Redesigning a small binder against Autophagy-related protein 101

An arginine at the end of a target helix, with a phenylalanine from a nearby loop, gives this binding site its character: positive charge beside an exposed aromatic ring. The target is Autophagy-related protein 101 from Dacrymycetaceae, a member of a protein family that helps start autophagy. The binder is a 63-residue minibinder that meets it with an opening loop and two helices. All structures and outcomes here are computed predictions; none comes from a laboratory measurement.

Target sequence: MEPNSPITVNLDLVVERPAGKDALRALLHLILFHRLFGCIKPRTTEIFDLTLPAVDEPEIDNLVNIKIDSFWRTLESSANSRAEMVIIFSEKRTKKSWFSSNEEEIPWEKWVIDAQLATRTEPSQRNSPSNSTTRLYLQRCMQRVLEHVDEKRDAVPPIQTQTLSPFPMSITVNRVPSADPRSQPAGVRGYGR

Starting binder sequence: MIKKVNLEKNKEFQIEQFIQYLSKSNPGEDEKELIKEYKKFLKIFFKVLRKLLKEINKEEKKQ

Folding the sequences together gives this model.
């Protein structure tokens, strides 16, 4: 088996408040649509002028909403207005040890969504039409998703489970450390609110 | 330019994975209908994805 880390896909997204949370939700649903092979019912959602597929499974929808709520709150509370969501798909293996039999989860694909919340309090963006940046970045991320799943069809392991997800899946939300002063938006702290 | 995405092969792959999933479950009397319904779902979704890719291509047209 490969000794290397799982295939990693990096997605960068800049979002705006009016539709940014919904855009992140739509992106996560697109990823899951391509990786949850047994739980799909026809459902579409609309964001901006886009019609998008969504996973119509109550347990998945609830998980997505919980994780997207956490993701959005982390974006809003972070000093650098950034947050990271990591989705890992794994395969189960039974590994016999010296005194027990354990199931081990071996990751095979990792998605990293690096999100940044665009501030509307900057003077140059006040009263400008909202969501145009969000739409552009969402489309770029969706393109990247579609390109990846097309290119790496052969990387998907054989399906081993008949649970809610054919592959064990974890979704983690992380803060992004503030490392470089020049990466911080100028004027973010200008008004003392 | 956008790398060409083969949506038809991706749709076929999704169908193959669904059939594999069903073969691990109970191959009951409704398996054929489940596959038929799944194919109908995928037609809707891949039509949406095709429209999305066309929009992306138009916005990235080269100057």
């Amino acid at each position: 088996m490969e000794p290397n880390s799982p295939i990693t896909v990096n997605l960068d997204l800049v979002v705006e408040r009016p539709a940014g949370k919904d855009a992140l939700r739509a992106l996560l649903h697109l990823i899951l649509f391509h990786r949850l092979f047994g739980c799909i019912k026809p459902r579409t959602t609309e964001i901006f002028d886009l019609t998008l597929p969504a996973v119509d499974e109550p347990e998945i929808d609830n998980l997505v909403n919980i994780k997207i709520d956490s993701f959005w709150r982390t974006l809003e509370s972070s000093a650098n207005s950034r947050a990271e969501m990591v989705i890992i798909f794994s395969e189960k293996r039974t590994k016999k040890s010296w005194f027990s039999s354990n199931e081990e989860e071996i990751p095979w694909e990792k998605w990293v969504i690096d999100a940044q919340l665009a501030t509307r309090t900057e003077p140059s963006q006040r009263n400008s039409p909202s969501n145009s940046t969000t739409r552009l970045y969402l489309q770029r991320c969706m393109q990247r998703v579609l390109e990846h799943v097309d290119e790496k069809r052969d990387a998907v392991p054989p399906i081993q489970t008949q649970t809610l997800s054919p592959f064990p899946m974890s979704i983690t939300v992380n803060r992004v450390p503030s490392a470089d002063p020049r990466s911080q938006p100028a004027g973010v702290r200008g008004y003392g609110r | 330019m956008i790398k060409k995405v083969n949506l038809e092969k991706n749709k076929e792959f999704q169908i193959e994975q669904f059939i594999q999933y069903l073969s691990k479950s109970n191959p009951g009397e409704d398996e054929k209908e489940l596959i038929k319904e799944y194919k109908k779902f995928l037609k809707i979704f891949f039509k949406v994805l095709r429209k999305l890719l066309k929009e992306i291509n138009k916005e990235e047209k080269k100057q």

The arginine is the target's Arg153 and the phenylalanine its Phe37. In the starting model, Phe13 on the binder's first helix packs against both. Further along that helix, binder residues reach the target loop around Ile159, while the second helix covers Pro42, Pro53 and Leu146 and brings acidic residues near Arg135. Each variant below is compared with the parent, the best design so far.

Variant 1. Q20E+E59K changes both helices. In the parent, Gln20 on helix 1 packs on the target's Ile159 and hydrogen-bonds to its backbone, while Glu59 on helix 2 forms a salt bridge with the target's Arg135. Once this variant is considered, binding is expected to decrease greatly relative to the parent, which stays in place. The model gives neither new side chain a reliable position, so no new contacts can be read. A likely factor is charge: Lys59 would bring a positive group towards the positive Arg135, where Glu59 had offered a negative one.

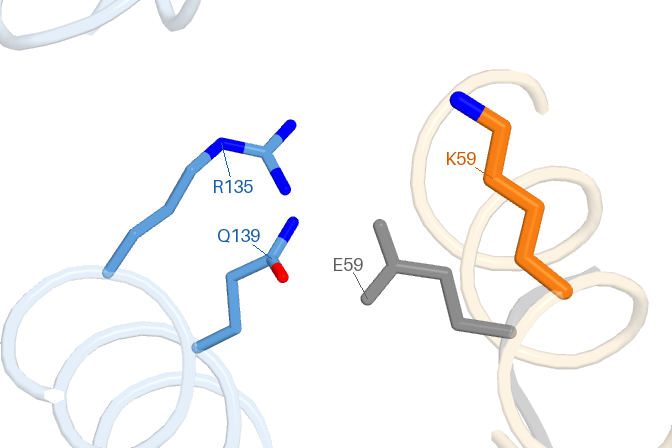
E59K, with the old side chain in gray, the new one in orange and the target's Arg135 and Gln139 in blue, the variant being laid onto the parent's pose. Dashes in these pictures mark polar contacts in a single prediction; some don't hold up in repeat predictions, and the text doesn't count them.

Variant 2. Q17M+Y38Q also touches both helices. Gln17 on helix 1 packs on the target's Phe37 and Ile159; Tyr38, at the start of helix 2, packs on the target's Ile40. Introducing the pair is predicted to raise binding to the target by a large margin, and this variant becomes the parent. Met17 keeps the same two neighbors, while Gln38 makes only light contact with the target's Gly38, Cys39 and Ile40. Nearby, the binder's Gln14 gains a hydrogen bond to the backbone of His34. Methionine probably suits Phe37 and Ile159 better because it is less polar than glutamine, though the two substitutions are not tested apart.

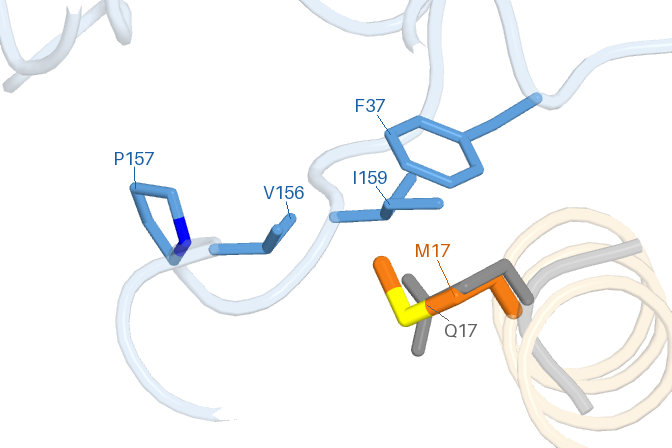
Q17M beside the target's Phe37, Val156, Pro157 and Ile159.

Variant 3. K24E+Q63M alters the far end of helix 1 and the binder's last residue. Lys24 packs on the target's Ile159; Gln63 only brushes Leu136 and Arg140. The variant's predicted affinity is maintained at about the parent's level, so the parent is kept. Glu24 makes slight contact with the target's Thr161 and Gln162, and Met63 has no lasting partner. Reversing the charge at 24 may matter little because none of the target residues touched there is charged.

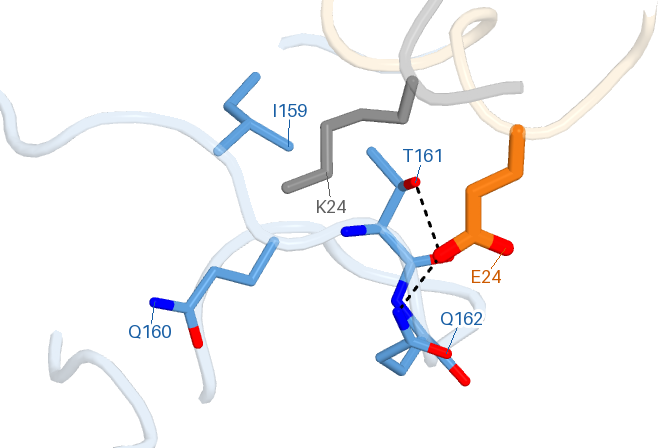
K24E beside the target's Ile159, Gln160, Thr161 and Gln162.

Variant 4. N10A+F13Q changes two neighbors on helix 1. Asn10 packs on the target's Asp150 and hydrogen-bonds to Arg153, while Phe13 packs on Phe37, Arg153 and Val156. Binding is expected to fall far below the parent, which remains. Ala10 barely reaches Arg153. Gln13 still packs on Arg153 and hydrogen-bonds to its backbone, but no longer covers Phe37 or Val156. Replacing an aromatic ring with a polar chain probably costs hydrophobic contact, although the share due to N10A is unknown.

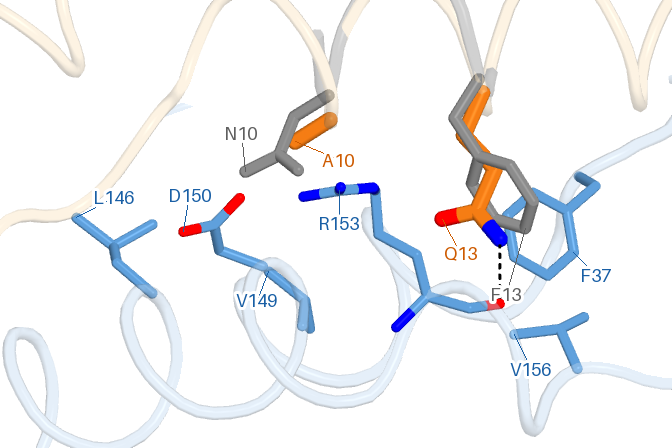
N10A and F13Q beside the target's Phe37, Leu146, Val149, Asp150, Arg153 and Val156.

Variant 5. N10R+L52I returns to position 10 and adds a change on helix 2. Asn10 has the contacts with Asp150 and Arg153 just described; the binder's Leu52 packs on the target's own Leu52 and on Met142. Introducing the pair is predicted to lower binding to the target severely, and the parent stands. Arg10 packs on Val149 and Asp150 and hydrogen-bonds to His34, but lies near the target's Arg35. Ile52 keeps only Met142. Like charges at Arg10 and Arg35 may contribute, though L52I could also be responsible.

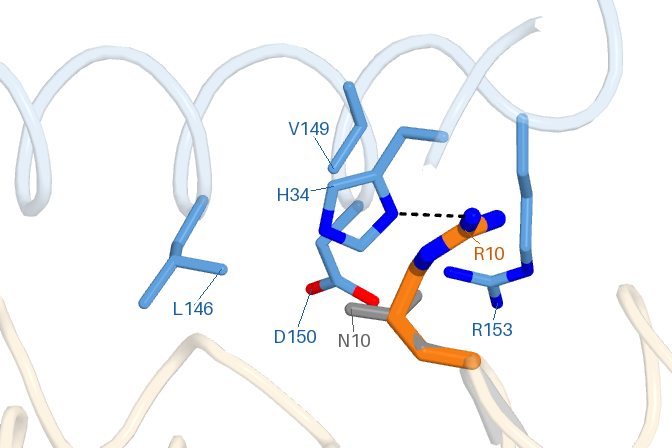
N10R beside the target's His34, Leu146, Val149, Asp150 and Arg153.

Variant 6. K24H+I44V pairs the end of helix 1 with the middle of helix 2. Lys24 packs on the target's Ile159, and Ile44 packs on Pro42. The variant's affinity is predicted to hold at roughly the parent's level, so nothing is carried forward. His24 hydrogen-bonds to the backbone of Ile159 and spreads over Gln160, Thr161 and Gln162, while Val44 still rests on Pro42. The extra contacts at 24 bring no visible gain, and the model does not show why.

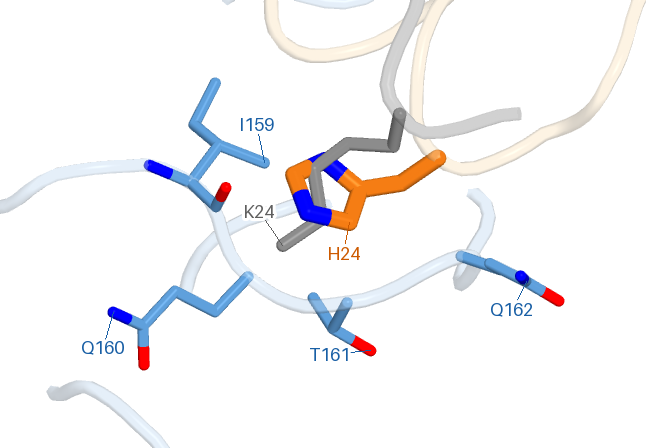
K24H beside the target's Ile159, Gln160, Thr161 and Gln162.

Variant 7. K9Y+E59K takes one lysine away from helix 1 and puts another on helix 2. Lys9 packs on the target's Arg153 despite their matching charges; Glu59, in the current parent, packs on Gln139. Once this variant is considered, binding is expected to decrease relative to the parent, which is retained. Tyr9 still packs on Arg153, but Lys59 now sits close to Arg135. That meeting of two positive charges is a plausible cause, with K9Y not ruled out.

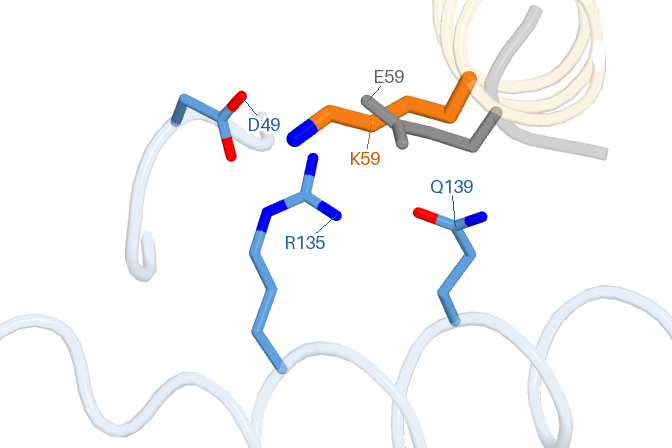
E59K beside the target's Asp49, Arg135 and Gln139.

Variant 8. K9V+Q20V places valine at two helix 1 positions. Lys9 packs on the target's Arg153; Gln20 packs on Pro158 and Ile159 and hydrogen-bonds to the backbone of Ile159. Introducing both is predicted to lower binding to the target by a large amount, leaving the parent unchanged. Neither valine can be placed reliably in the model. Valine's side chain cannot form the hydrogen bond that Gln20 makes, which may account for part of the loss.

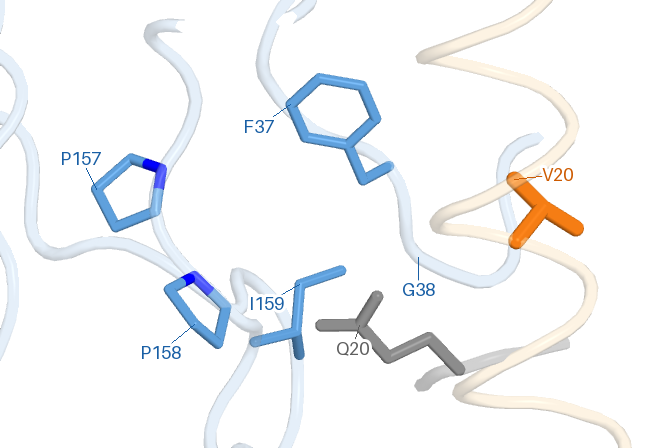
Q20V beside the target's Phe37, Gly38, Pro157, Pro158 and Ile159, the variant being laid onto the parent's pose.

Variant 9. I44M+F45Y alters adjacent residues on helix 2. Ile44 packs on the target's Pro42, while Phe45 fills a patch formed by Phe33, Lys41, Pro42, Pro53 and Ala54. The variant's predicted affinity is about the same as the parent's, and the parent is kept. Met44 extends to Arg43. Tyr45 holds Phe33, Pro42 and Pro53 and adds a hydrogen bond to His34. Tyrosine keeps the aromatic ring, which probably explains why the change is tolerated here.

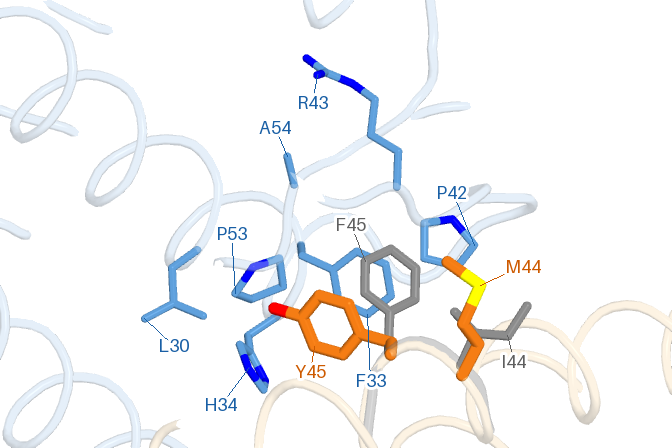
I44M and F45Y beside the target's Leu30, Phe33, His34, Pro42, Arg43, Pro53 and Ala54.

Variant 10. N6Q+E59A joins a change in the binder's opening loop to one on helix 2. Asn6 hydrogen-bonds to the target's Asp150 through its backbone, and Glu59 packs on Gln139. Binding is expected to stay level with the parent, which therefore remains. Gln6 now packs on and hydrogen-bonds to Asp150, while Ala59 only grazes Gln139. Alanine removes the negative charge at 59 without adding a positive one, which may be why the change does little harm.

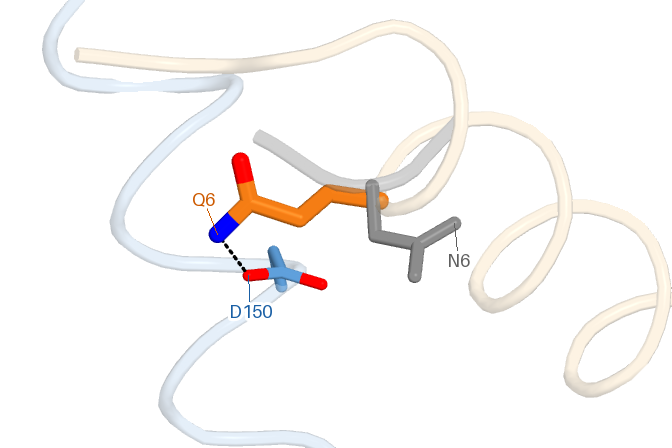
N6Q beside the target's Asp150.

Variant 11. F13Y+Q63V revisits the aromatic residue on helix 1 and the binder's last position. Phe13 packs on the target's Phe37, Arg153 and Val156; Gln63 lightly touches Leu136 and Arg140. Introducing the pair is predicted to weaken binding to the target, so the parent holds. Yet Tyr13 keeps all three neighbors and gains a hydrogen bond to the backbone of Arg153, while Val63 has no lasting contact. These contacts do not explain the loss.

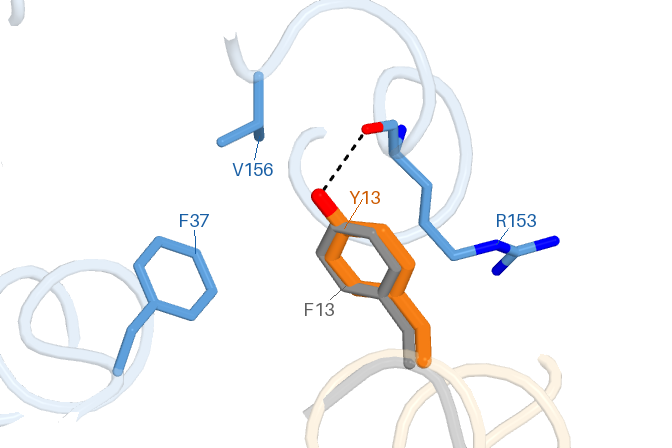
F13Y beside the target's Phe37, Arg153 and Val156.

Variant 12. F45Y+E60L brings back the tyrosine on helix 2 with a new partner. Phe45 packs on the target's Phe33, Lys41, Pro42, Pro53 and Ala54; Glu60 hydrogen-bonds to Gln143. The variant's affinity is predicted to drop far below the parent's, and the parent is kept. The model offers no dependable position for either new side chain. As F45Y was tolerated beside I44M, suspicion falls on E60L: leucine's side chain cannot replace the hydrogen bond to Gln143.

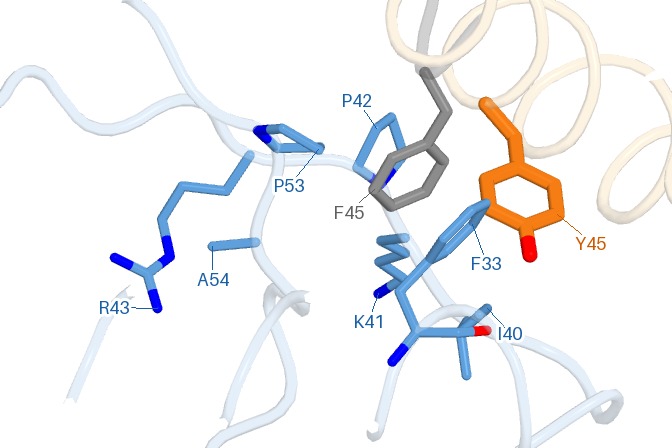
F45Y beside the target's Phe33, Ile40, Lys41, Pro42, Arg43, Pro53 and Ala54, the variant being laid onto the parent's pose.

Variant 13. I2F+K24Y puts aromatic residues in the opening loop and at the end of helix 1. Ile2 has no lasting contact with the target, and Lys24 packs on Ile159. Once this variant is considered, binding is expected to remain about level with the parent, which is not replaced. Phe2 packs on the target's Gln143 and Glu147, and Tyr24 on Ile159 and Gln160. The added contacts evidently do not translate into a predicted gain, for reasons the model leaves open.

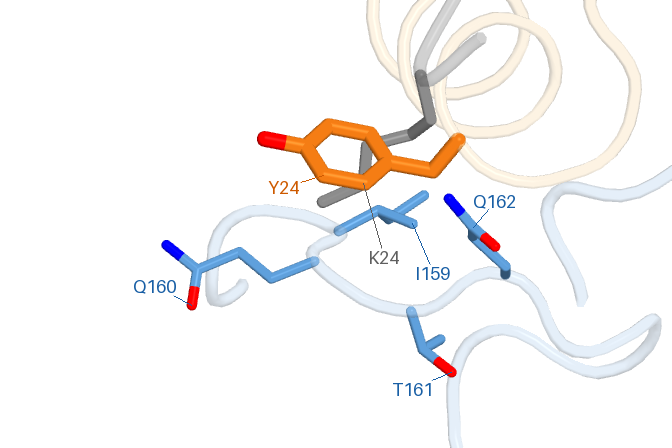
K24Y beside the target's Ile159, Gln160, Thr161 and Gln162.

Variant 14. K24Y+I56W keeps that tyrosine but pairs it with a change on helix 2. Lys24 packs on the target's Ile159; Ile56 packs on Gln139 and Gln143. Introducing the pair is predicted to raise binding to the target, and this variant becomes the new parent. Tyr24 now packs on Ile159, Gln160, Thr161 and Gln162, with a backbone hydrogen bond to Gln162. Trp56 adds Met142 to its earlier neighbors. Tryptophan's larger aromatic surface may help, but I56W is not tested alone.

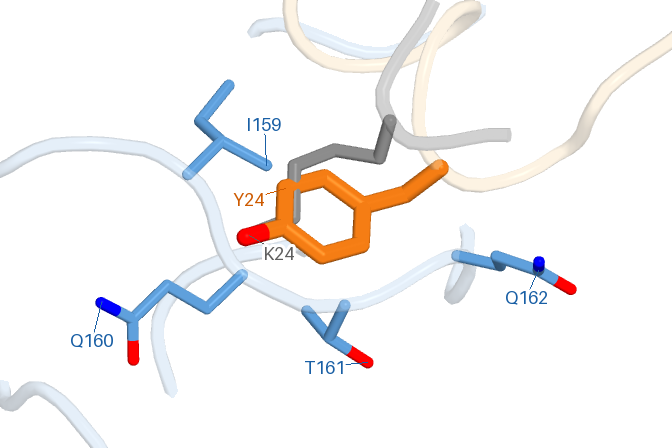
K24Y beside the target's Ile159, Gln160, Thr161 and Gln162.

Variant 15. I2F+E55K combines the opening loop with helix 2. In this parent Ile2 packs on the target's Gln143, while Glu55 has no lasting contact. The variant's affinity is predicted to be maintained at about the parent's level, so the parent stays. Phe2 still packs on Gln143. Lys55 packs on Asp49 and Leu50 and forms a salt bridge with Asp49, but it also lies near Arg135. Attraction to one residue and repulsion from the other may roughly cancel.

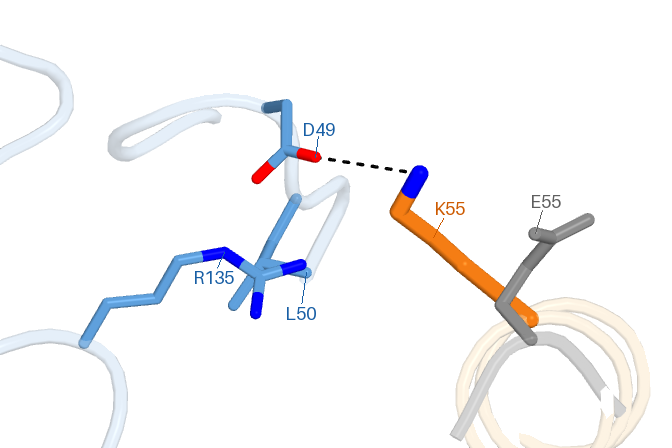
E55K beside the target's Asp49, Leu50 and Arg135.

The best design overall is therefore the one from variant 14, carrying Q17M, Y38Q, K24Y and I56W. Its predicted binding is far stronger than the starting design's.

Final binder sequence: MIKKVNLEKNKEFQIEMFIQYLSYSNPGEDEKELIKEQKKFLKIFFKVLRKLLKEWNKEEKKQ

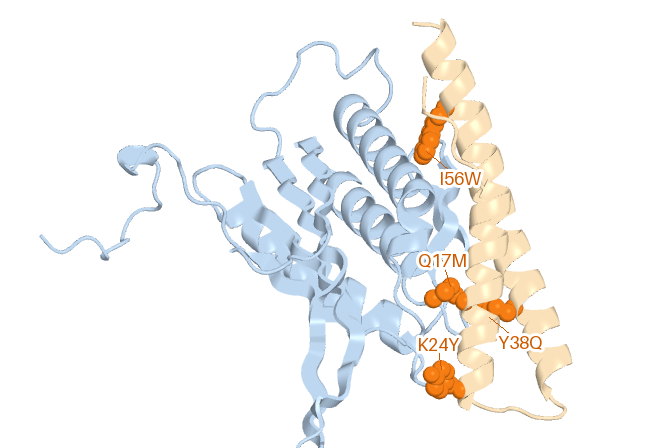
The whole final complex, with the target in pale blue, the binder in pale orange and the side chains that differ from the start shown as orange spheres.

What this target wants from a binder

Along helix 1, the predictions favor a phenylalanine at 13 against the target's Phe37, Arg153 and Val156; both glutamine and tyrosine accompany losses there. Methionine at 17 suits the neighboring Phe37 and Ile159, within a pair that did very well. Glutamine at 20 is best kept for its packing and hydrogen bond at Ile159, since glutamate and valine both appear in much weaker variants. Asparagine at 10 also looks worth keeping, though its replacements always came with another change.

Position 24 is forgiving: glutamate and histidine leave binding about level, and tyrosine joins a gain only alongside tryptophan at 56. That tryptophan, broad and aromatic over Gln139, Met142 and Gln143, is a promising choice rather than a proven one.

On the rest of helix 2, an aromatic residue at 45 suits the patch around Phe33, Pro42 and Pro53, while position 44 accepts several hydrophobic side chains. Near Arg135, avoid lysine at 59, which appears in two weakened variants; glutamate or alanine is the safer choice. Keeping glutamate at 60, with its hydrogen bond to Gln143, is also favored, though less certainly. Overall, the predictions favor hydrophobic and aromatic side chains over the loops and prolines, polar groups where they meet hydrogen-bonding partners, and no added positive charge beside the target's arginines unless an acidic residue such as Asp49 can balance it.